A surface that mixes greasy and charged side chains sets a binder a double problem: it must cover the nonpolar groups without cutting the charges off from water or from a partner. The target here, an archaeal transcriptional regulator of the PadR-like family, presented such a surface, with methionines, valines and aromatic rings lying among arginines and lysines, mostly on helices.

Target sequence: MEEKLTKENLWLYILSILKERPAYPYEIGKLIEERFGWKPARVTAYMVMRSLRAKGYVRISVRRGEDTGKMRNYYEITESGIKLLEKGLQFLEKTLESLKGEHK

The starting minibinder had 80 residues, with an acidic loop between the second and third of its three helices.

Starting sequence: SDLAIFRRMMREFYEELARVVGGNRKALKKFYKKLENEDDDDGDFDFEDEDEDDDEVRRLVKRIFRIFDRYFDRLTDFLD

Backbone model:
Amino acid sequence: MEEKLTKENLWLYILSILKERPAYPYEIGKLIEERFGWKPARVTAYMVMRSLRAKGYVRISVRRGEDTGKMRNYYEITESGIKLLEKGLQFLEKTLESLKGEHK
Amino acid sequence: SDLAIFRRMMREFYEELARVVGGNRKALKKFYKKLENEDDDDGDFDFEDEDEDDDEVRRLVKRIFRIFDRYFDRLTDFLD
């Protein structure tokens, strides 16, 4: 159940990745696959990324990709994005505790 | 409960998305193909589709974006 809740909330995964470091779009999908074992559908990833940017949770900067040397549109988490991620993680932690019956 | 509210929000979001997608399958196939064809070997997406020339695809993307935008508004209210 908790795995389904998190997989259906791609924004949690994207913001978690971007909190660690800026990344360009291909890296985000790859990092999600490497870290969590699944790869998001491109349409879904596109729409979530576009929505996060429109809401001010991420921003774009142009940087040289260290693995390719090419200039890329890197995505960076903003302060409001960090706050959203923290609230989402707190909700998931509370939910997990409720499902396990560990109320303290 | 908070979990029940959250699950209802997600269900309503996916149901609305399914209706829009189901009514626009041709445009969705074009959009999906565009994203695949712009999958650069260097791994960069085109996230700037406002210049999309196909009116049908542009309208679909705009409708889907509004569904996501509404969902995030509800999500932030819920998490507050």
């Amino acid at each position: 159940m908790e795995e389904k809740l998190t997989k259906e909330n791609l924004w949690l995964y994207i913001l978690s990745i971007l909190k660690e470091r800026p990344a360009y779009p291909y890296e985000i999908g790859k990092l999600i696959e490497e870290r969590f074992g699944w790869k998001p559908a491109r349409v879904t990833a596109y729409m979530v990324m576009r929505s996060l940017r429109a809401k001010g949770y991420v921003r774009i900067s142009v940087r040289r990709g260290e693995d390719t040397g090419k200039m890329r549109n890197y995505y960076e988490i903003t302060e409001s994005g960090i706050k959203l991620l923290e609230k989402g993680l707190q909700f998931l932690e509370k939910t997990l505790e409720s499902l396990k019956g560990e109320h303290k | 409960s908070d979990l029940a509210i959250f699950r209802r929000m997600m269900r309503e979001f996916y149901e609305e998305l399914a209706r829009v997608v189901g009514g626009n399958r041709k445009a969705l196939k074009k959009f999906y193909k565009k994203l695949e064809n712009e999958d650069d070997d260097d791994g960069d997406f085109d996230f700037e589709d406002e210049d999309e020339d196909d009116d049908e695809v542009r309208r679909l993307v705009k409708r889907i974006f509004r569904i996501f935008d509404r969902y995030f508004d509800r999500l932030t209210d819920f998490l507050d």

Every structure and every effect on binding described here was predicted by computer, and none was measured. Each design was compared with its parent sequence, the best one found up to that point.

## Design 1: Met9→Ile

Met9→Ile, in the binder's first helix, was expected to hurt binding and was dropped. Neither side chain made steady contact with the target, although a hydrogen bond from binder Tyr71 to target Asn9 disappeared. Isoleucine branches close to the backbone and suits helices less well than methionine, so the cost may have arisen within the binder itself.

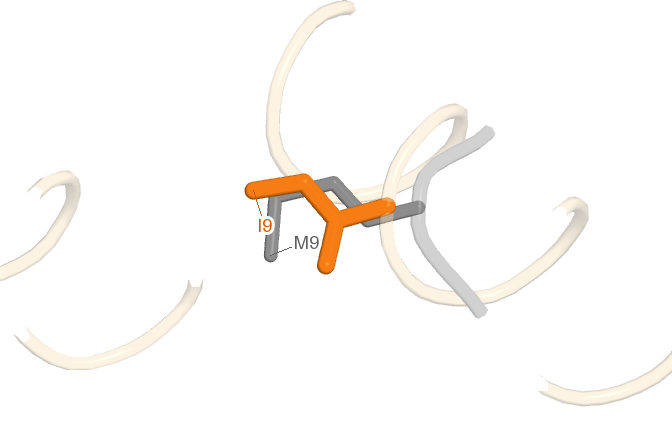
Met9→Ile, with the old side chain gray and the new one orange; target residues, blue in these close-ups, are too distant to appear here. Only one of the repeated predictions is pictured each time, with dashes for its possible hydrogen bonds; the discussion ignores those that don't recur across predictions.

## Design 2: Phe72→Lys

Phe72→Lys, in the third helix, was expected to hurt badly, and the parent sequence stood. The phenylalanine had rested against target Trp11, Ser51 and Leu52, whereas the lysine could not be placed with confidence. A charged amine is costly to pull out of water, and this largely nonpolar patch probably offered little in return.

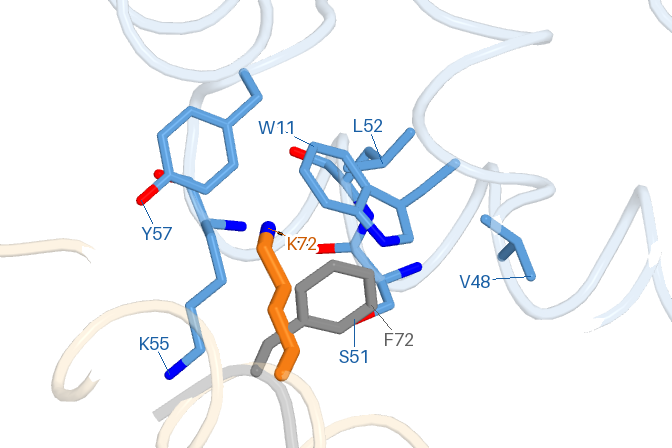
Phe72→Lys among target Trp11, Val48, Ser51, Leu52, Lys55 and Tyr57.

## Design 3: Glu48→Asp and Phe72→Leu

Together, Glu48→Asp and Phe72→Leu were expected to help, and both were carried forward. Binder position 48, in the loop, had no steady target partner before or after. Leu72 kept the contacts with target Ser51 and Leu52 and exchanged Trp11 for Lys55 and Tyr57, while binder Thr76 gained target Leu84. Leucine plausibly preserved the nonpolar character of the position with a better-fitting shape, but neither mutation was tried alone, so the credit belonged to the pair.

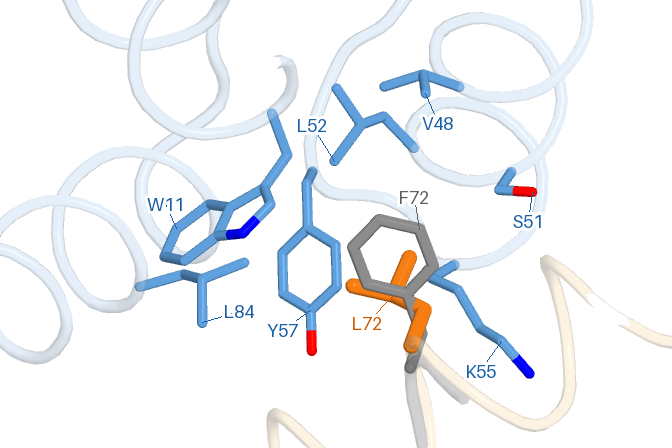
Phe72→Leu with nearby target residues, including Trp11, Ser51, Leu52, Lys55 and Tyr57.

## Design 4: Met10→Gln

Met10→Gln, in the first helix, was expected to help and entered the parent sequence. Methionine had simply leaned on target Glu8; glutamine kept that contact and added a hydrogen bond. An amide can donate hydrogen bonds to a carboxylate, which likely made it the better neighbor. Elsewhere, binder Tyr71 met target Trp11, and binder Gly43 lost a backbone hydrogen bond to target Tyr26.

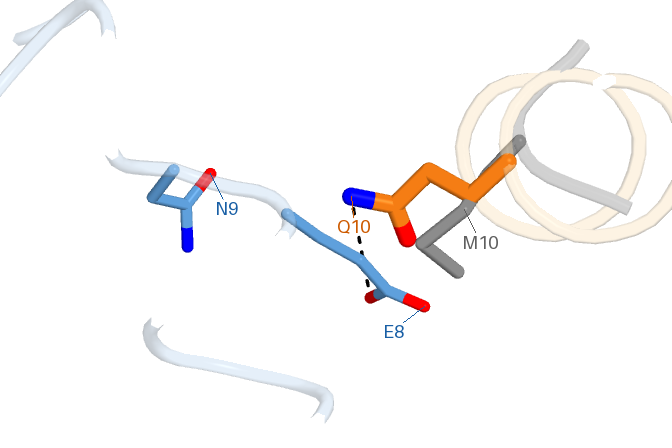
Met10→Gln beside target Glu8 and Asn9.

## Design 5: Phe65→Asn and Asp73→Ser

The third-helix pair Phe65→Asn and Asp73→Ser was expected to hurt greatly and was discarded. Phe65 had covered target Met47, Arg50 and Ser51, but asparagine engaged only Arg50, through packing and hydrogen bonds. Ser73 replaced a salt bridge to target Lys55 with a hydrogen bond. Although binder Asp69 gained polar contacts too, these apparently could not make up for the lost ring, the lost charge, or both.

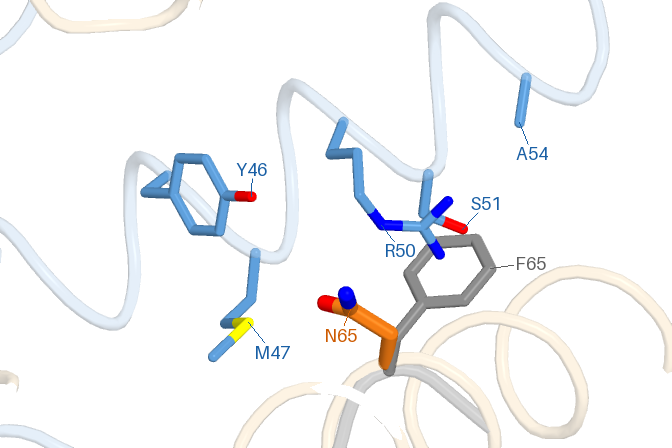
Phe65→Asn facing target Tyr46, Met47, Arg50, Ser51 and Ala54.

## Design 6: Phe45→Ser

In the loop, Phe45→Ser was expected to hurt severely and was not kept. The ring had nestled among target Pro25, Ala45, Tyr46, Met49 and Tyr75, while serine only grazed Tyr46. Binder Phe47 also lost its backbone hydrogen bond to target Tyr46, and binder Asp49 its salt bridge to target Arg50. This suggested that the ring both filled a hydrophobic pocket and held the surrounding loop in place.

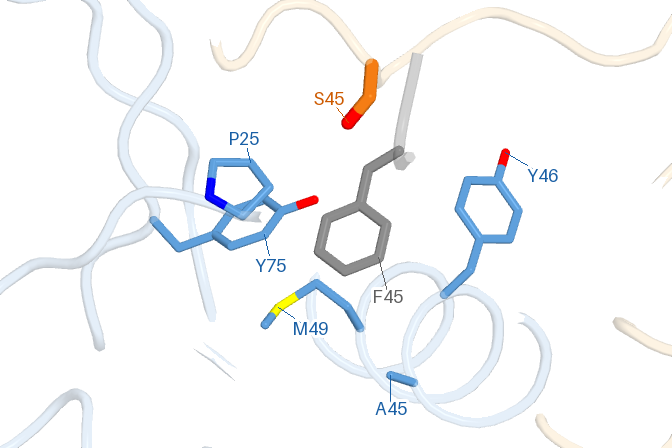
Phe45→Ser amid target Pro25, Ala45, Tyr46, Met49 and Tyr75.

## Design 7: Tyr14→Met and Leu79→Ala

Combining Tyr14→Met with Leu79→Ala was expected to hurt a great deal, so neither was retained. In the first helix, Met14 kept tyrosine's contact with target Glu8 and added Thr6. At the end of the third, Leu79 had spanned target Lys87, Gly88 and Phe91, of which alanine reached only Lys87. The lost nonpolar cover was a plausible cause, though the two effects could not be separated.

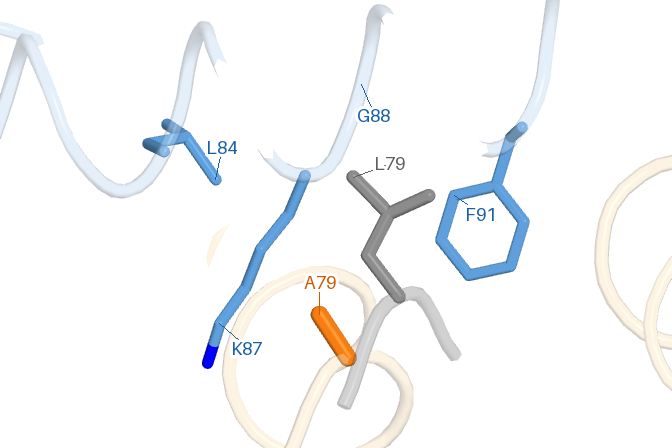
Leu79→Ala opposite target Leu84, Lys87, Gly88 and Phe91.

## Design 8: Val61→Phe

Val61→Phe, in the third helix, was expected to hurt sharply and was set aside. Valine had touched only target Met47, and phenylalanine reached Tyr46 and Arg50 as well. However, binder Phe45 lost target Tyr75, and binder Tyr71 lost target Trp11. The bulky ring may have pushed other parts of the interface out of position, a reminder that extra local contact need not improve the overall fit.

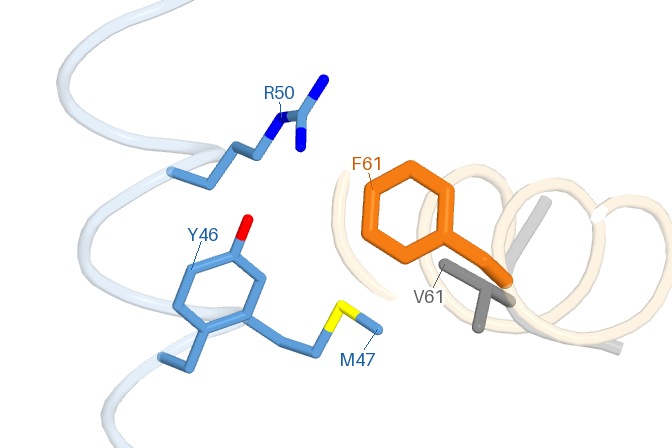
Val61→Phe next to target Tyr46, Met47 and Arg50.

## Design 9: Phe45→Glu

The loop mutation Phe45→Glu was expected to hurt heavily and was rejected. Glutamate held none of the ring's contacts, and binder Asp41 and Asp42 both let go of target Arg72. A carboxylate presumably preferred water to the nonpolar pocket, leaving the loop without its anchor.

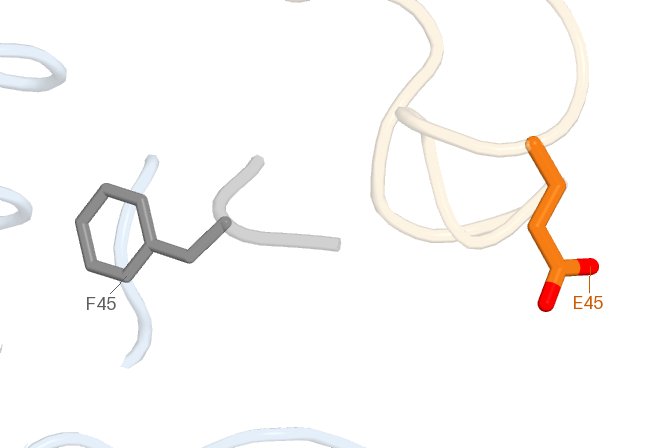
Phe45→Glu, with the old binder laid onto the new pose and no target residue near enough to draw.

## Design 10: Gly43→Ser

Gly43→Ser was expected to make little difference, and the parent sequence kept its glycine. This loop residue had only brushed target Pro25, and serine found no lasting partner. There was apparently little to lose here, and a small hydroxyl-bearing side chain added nothing.

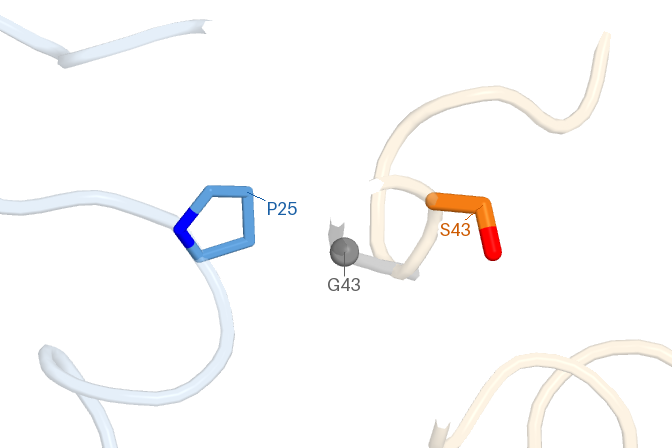
Gly43→Ser near target Pro25.

## Design 11: Phe45→Leu and Phe78→Tyr

Made together, Phe45→Leu and Phe78→Tyr were expected to hurt badly, and both were dropped. In the third helix, Tyr78 lay against target Phe91 just as phenylalanine had. Leu45 retained only target Tyr46 from the pocket, and the loop again lost its links to target Arg72. Being nonpolar was perhaps not enough at position 45 without the ring's size and flatness, although a cost from Tyr78 could not be excluded.

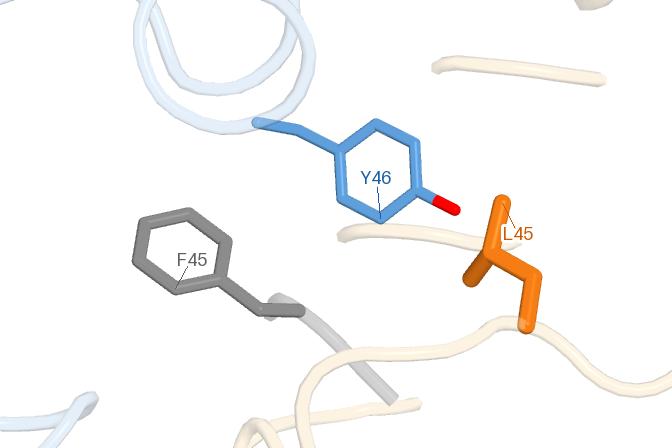
Phe45→Leu beside target Tyr46, with the old binder superimposed on the new pose.

## Design 12: Glu36→Asp

Essentially no change was expected from Glu36→Asp, which was not adopted. The glutamate, just past the second helix, had no steady partner, whereas aspartate formed a salt bridge with target Arg42. Ion pairs near water often barely repay the hydration they displace, which may have been the case here.

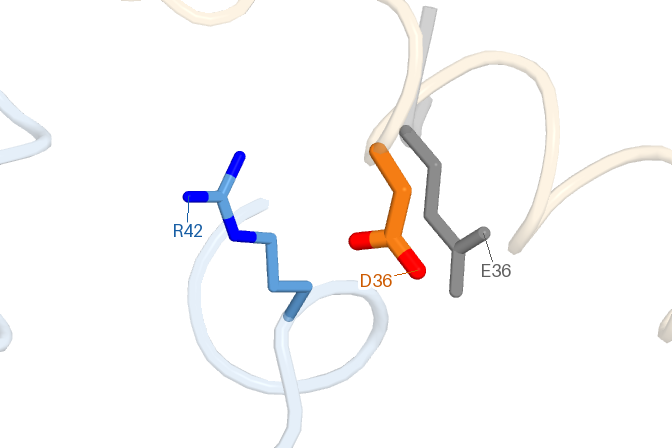
Glu36→Asp alongside target Arg42.

## Design 13: Gln10→Lys

Gln10→Lys was expected neither to help nor to hurt, so glutamine stayed. Lysine still lay against target Glu8, with a salt bridge in place of the hydrogen bond. Taken with the earlier methionine, this suggested that the position benefited from a polar partner for the carboxylate, whether neutral or positive.

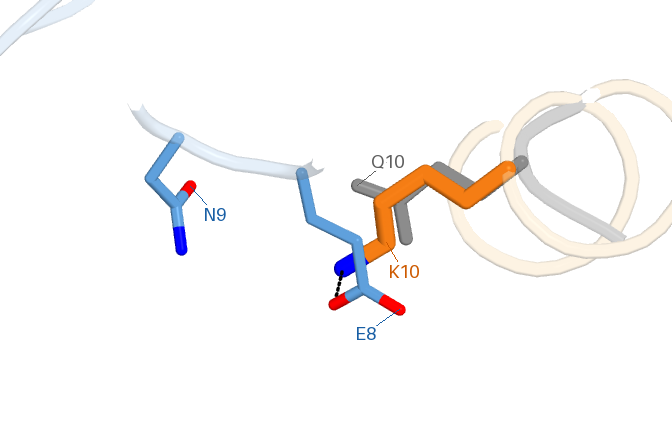
Gln10→Lys with target Glu8 and Asn9.

## Design 14: Gly43→Tyr

Gly43→Tyr was expected to help, and it joined the parent sequence. Where glycine had hardly reached the target, tyrosine lay against target Gly29, Lys39, Pro40, Arg42 and Ala45 and hydrogen-bonded to the Pro40 backbone. Binder Tyr32 and Glu36 also closed onto target Arg42, while the loop gave up its polar links to target Arg72. Since serine had changed little, the gain probably required a side chain large enough to reach this patch.

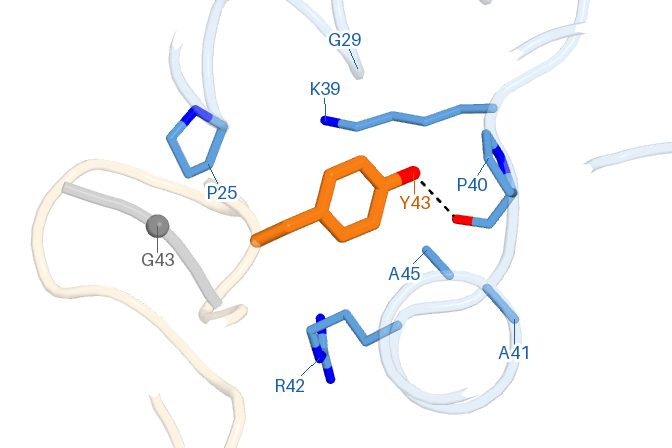
Gly43→Tyr near target Gly29, Lys39, Pro40, Arg42 and Ala45, with the old binder overlaid on the new pose.

## Design 15: Glu12→Asp

Glu12→Asp, in the first helix, was expected to leave binding about the same and was not taken up. Neither residue engaged the target steadily, and the mutation shortened the side chain without altering its charge.

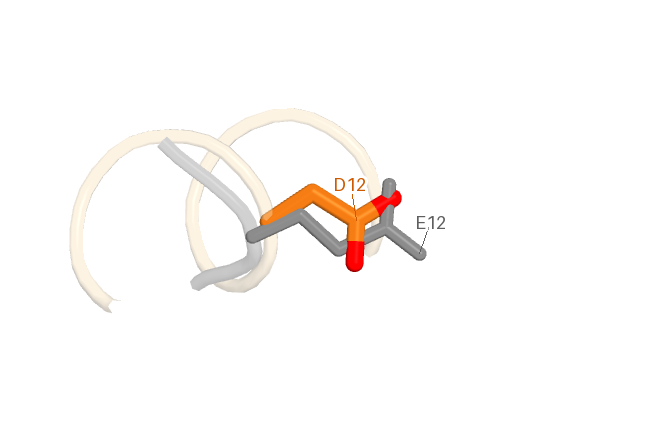
Glu12→Asp, with no target residue close enough to show.

## Design 16: Asp44→Asn and Asp51→Val

The loop pair Asp44→Asn and Asp51→Val was expected to hurt, leaving the parent sequence unchanged. Binder position 44 only skimmed target Tyr46 in either form, and position 51 had no steady contact, so their own contacts did not explain the result. Removing negative charge may have reshaped the loop or weakened its attraction to this basic site; binder Tyr43 did lose target Ala45.

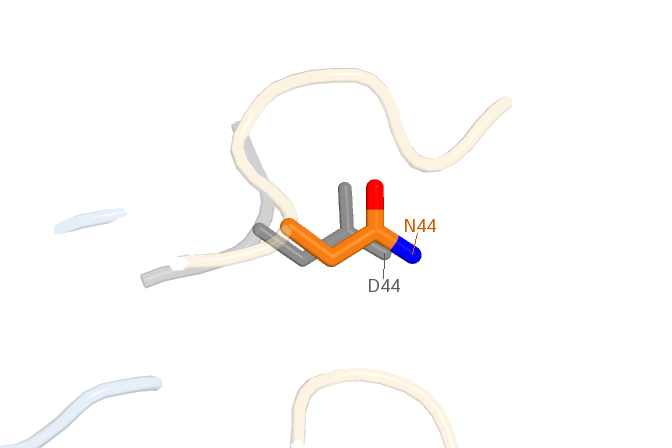
Asp44→Asn, with no target residue within drawing distance.

## The final design and its interface

Design 14 was the best overall. It carried Met10→Gln, Gly43→Tyr, Glu48→Asp and Phe72→Leu, which together were expected to help greatly relative to the start, and its interface was predicted with confidence.

Final sequence: SDLAIFRRMQREFYEELARVVGGNRKALKKFYKKLENEDDDDYDFDFDDEDEDDDEVRRLVKRIFRIFDRYLDRLTDFLD

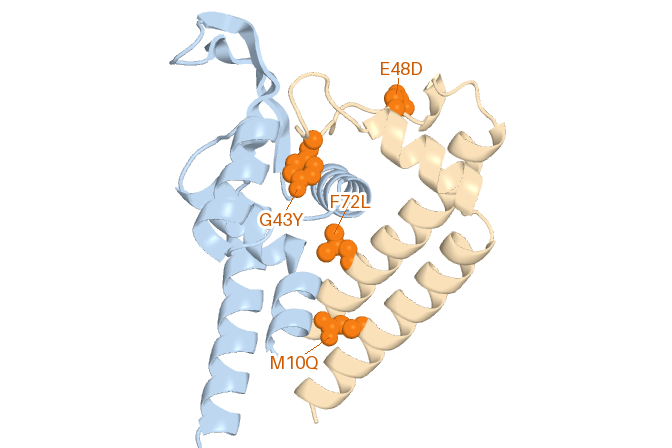
The whole final complex, with the target pale blue, the binder pale orange and the side chains that differ from the start as orange spheres.

The predictions favored a binder with aromatic anchors in its loop: Phe45 in the pocket formed by target Pro25, Ala45, Tyr46, Met49 and Tyr75, and Tyr43 against the patch around target Pro40. Along the third helix they favored nonpolar side chains, with Leu72 beside target Leu52 and Tyr57. Binder Phe65 and Leu79 also appeared worth keeping, though each was changed only as part of a pair. Binder Phe31, Leu35 and Phe68 added nonpolar cover but were never tested. At binder position 10, either glutamine or lysine suited target Glu8.

The predictions disfavored small or charged residues at binder position 45, and possibly leucine too, along with lysine at 72, a bulky ring at 61 and isoleucine at 9. New salt bridges brought little. What they rewarded was nonpolar surface covered by side chains of the right size and shape, with hydrogen bonds placed where the target offered a polar partner.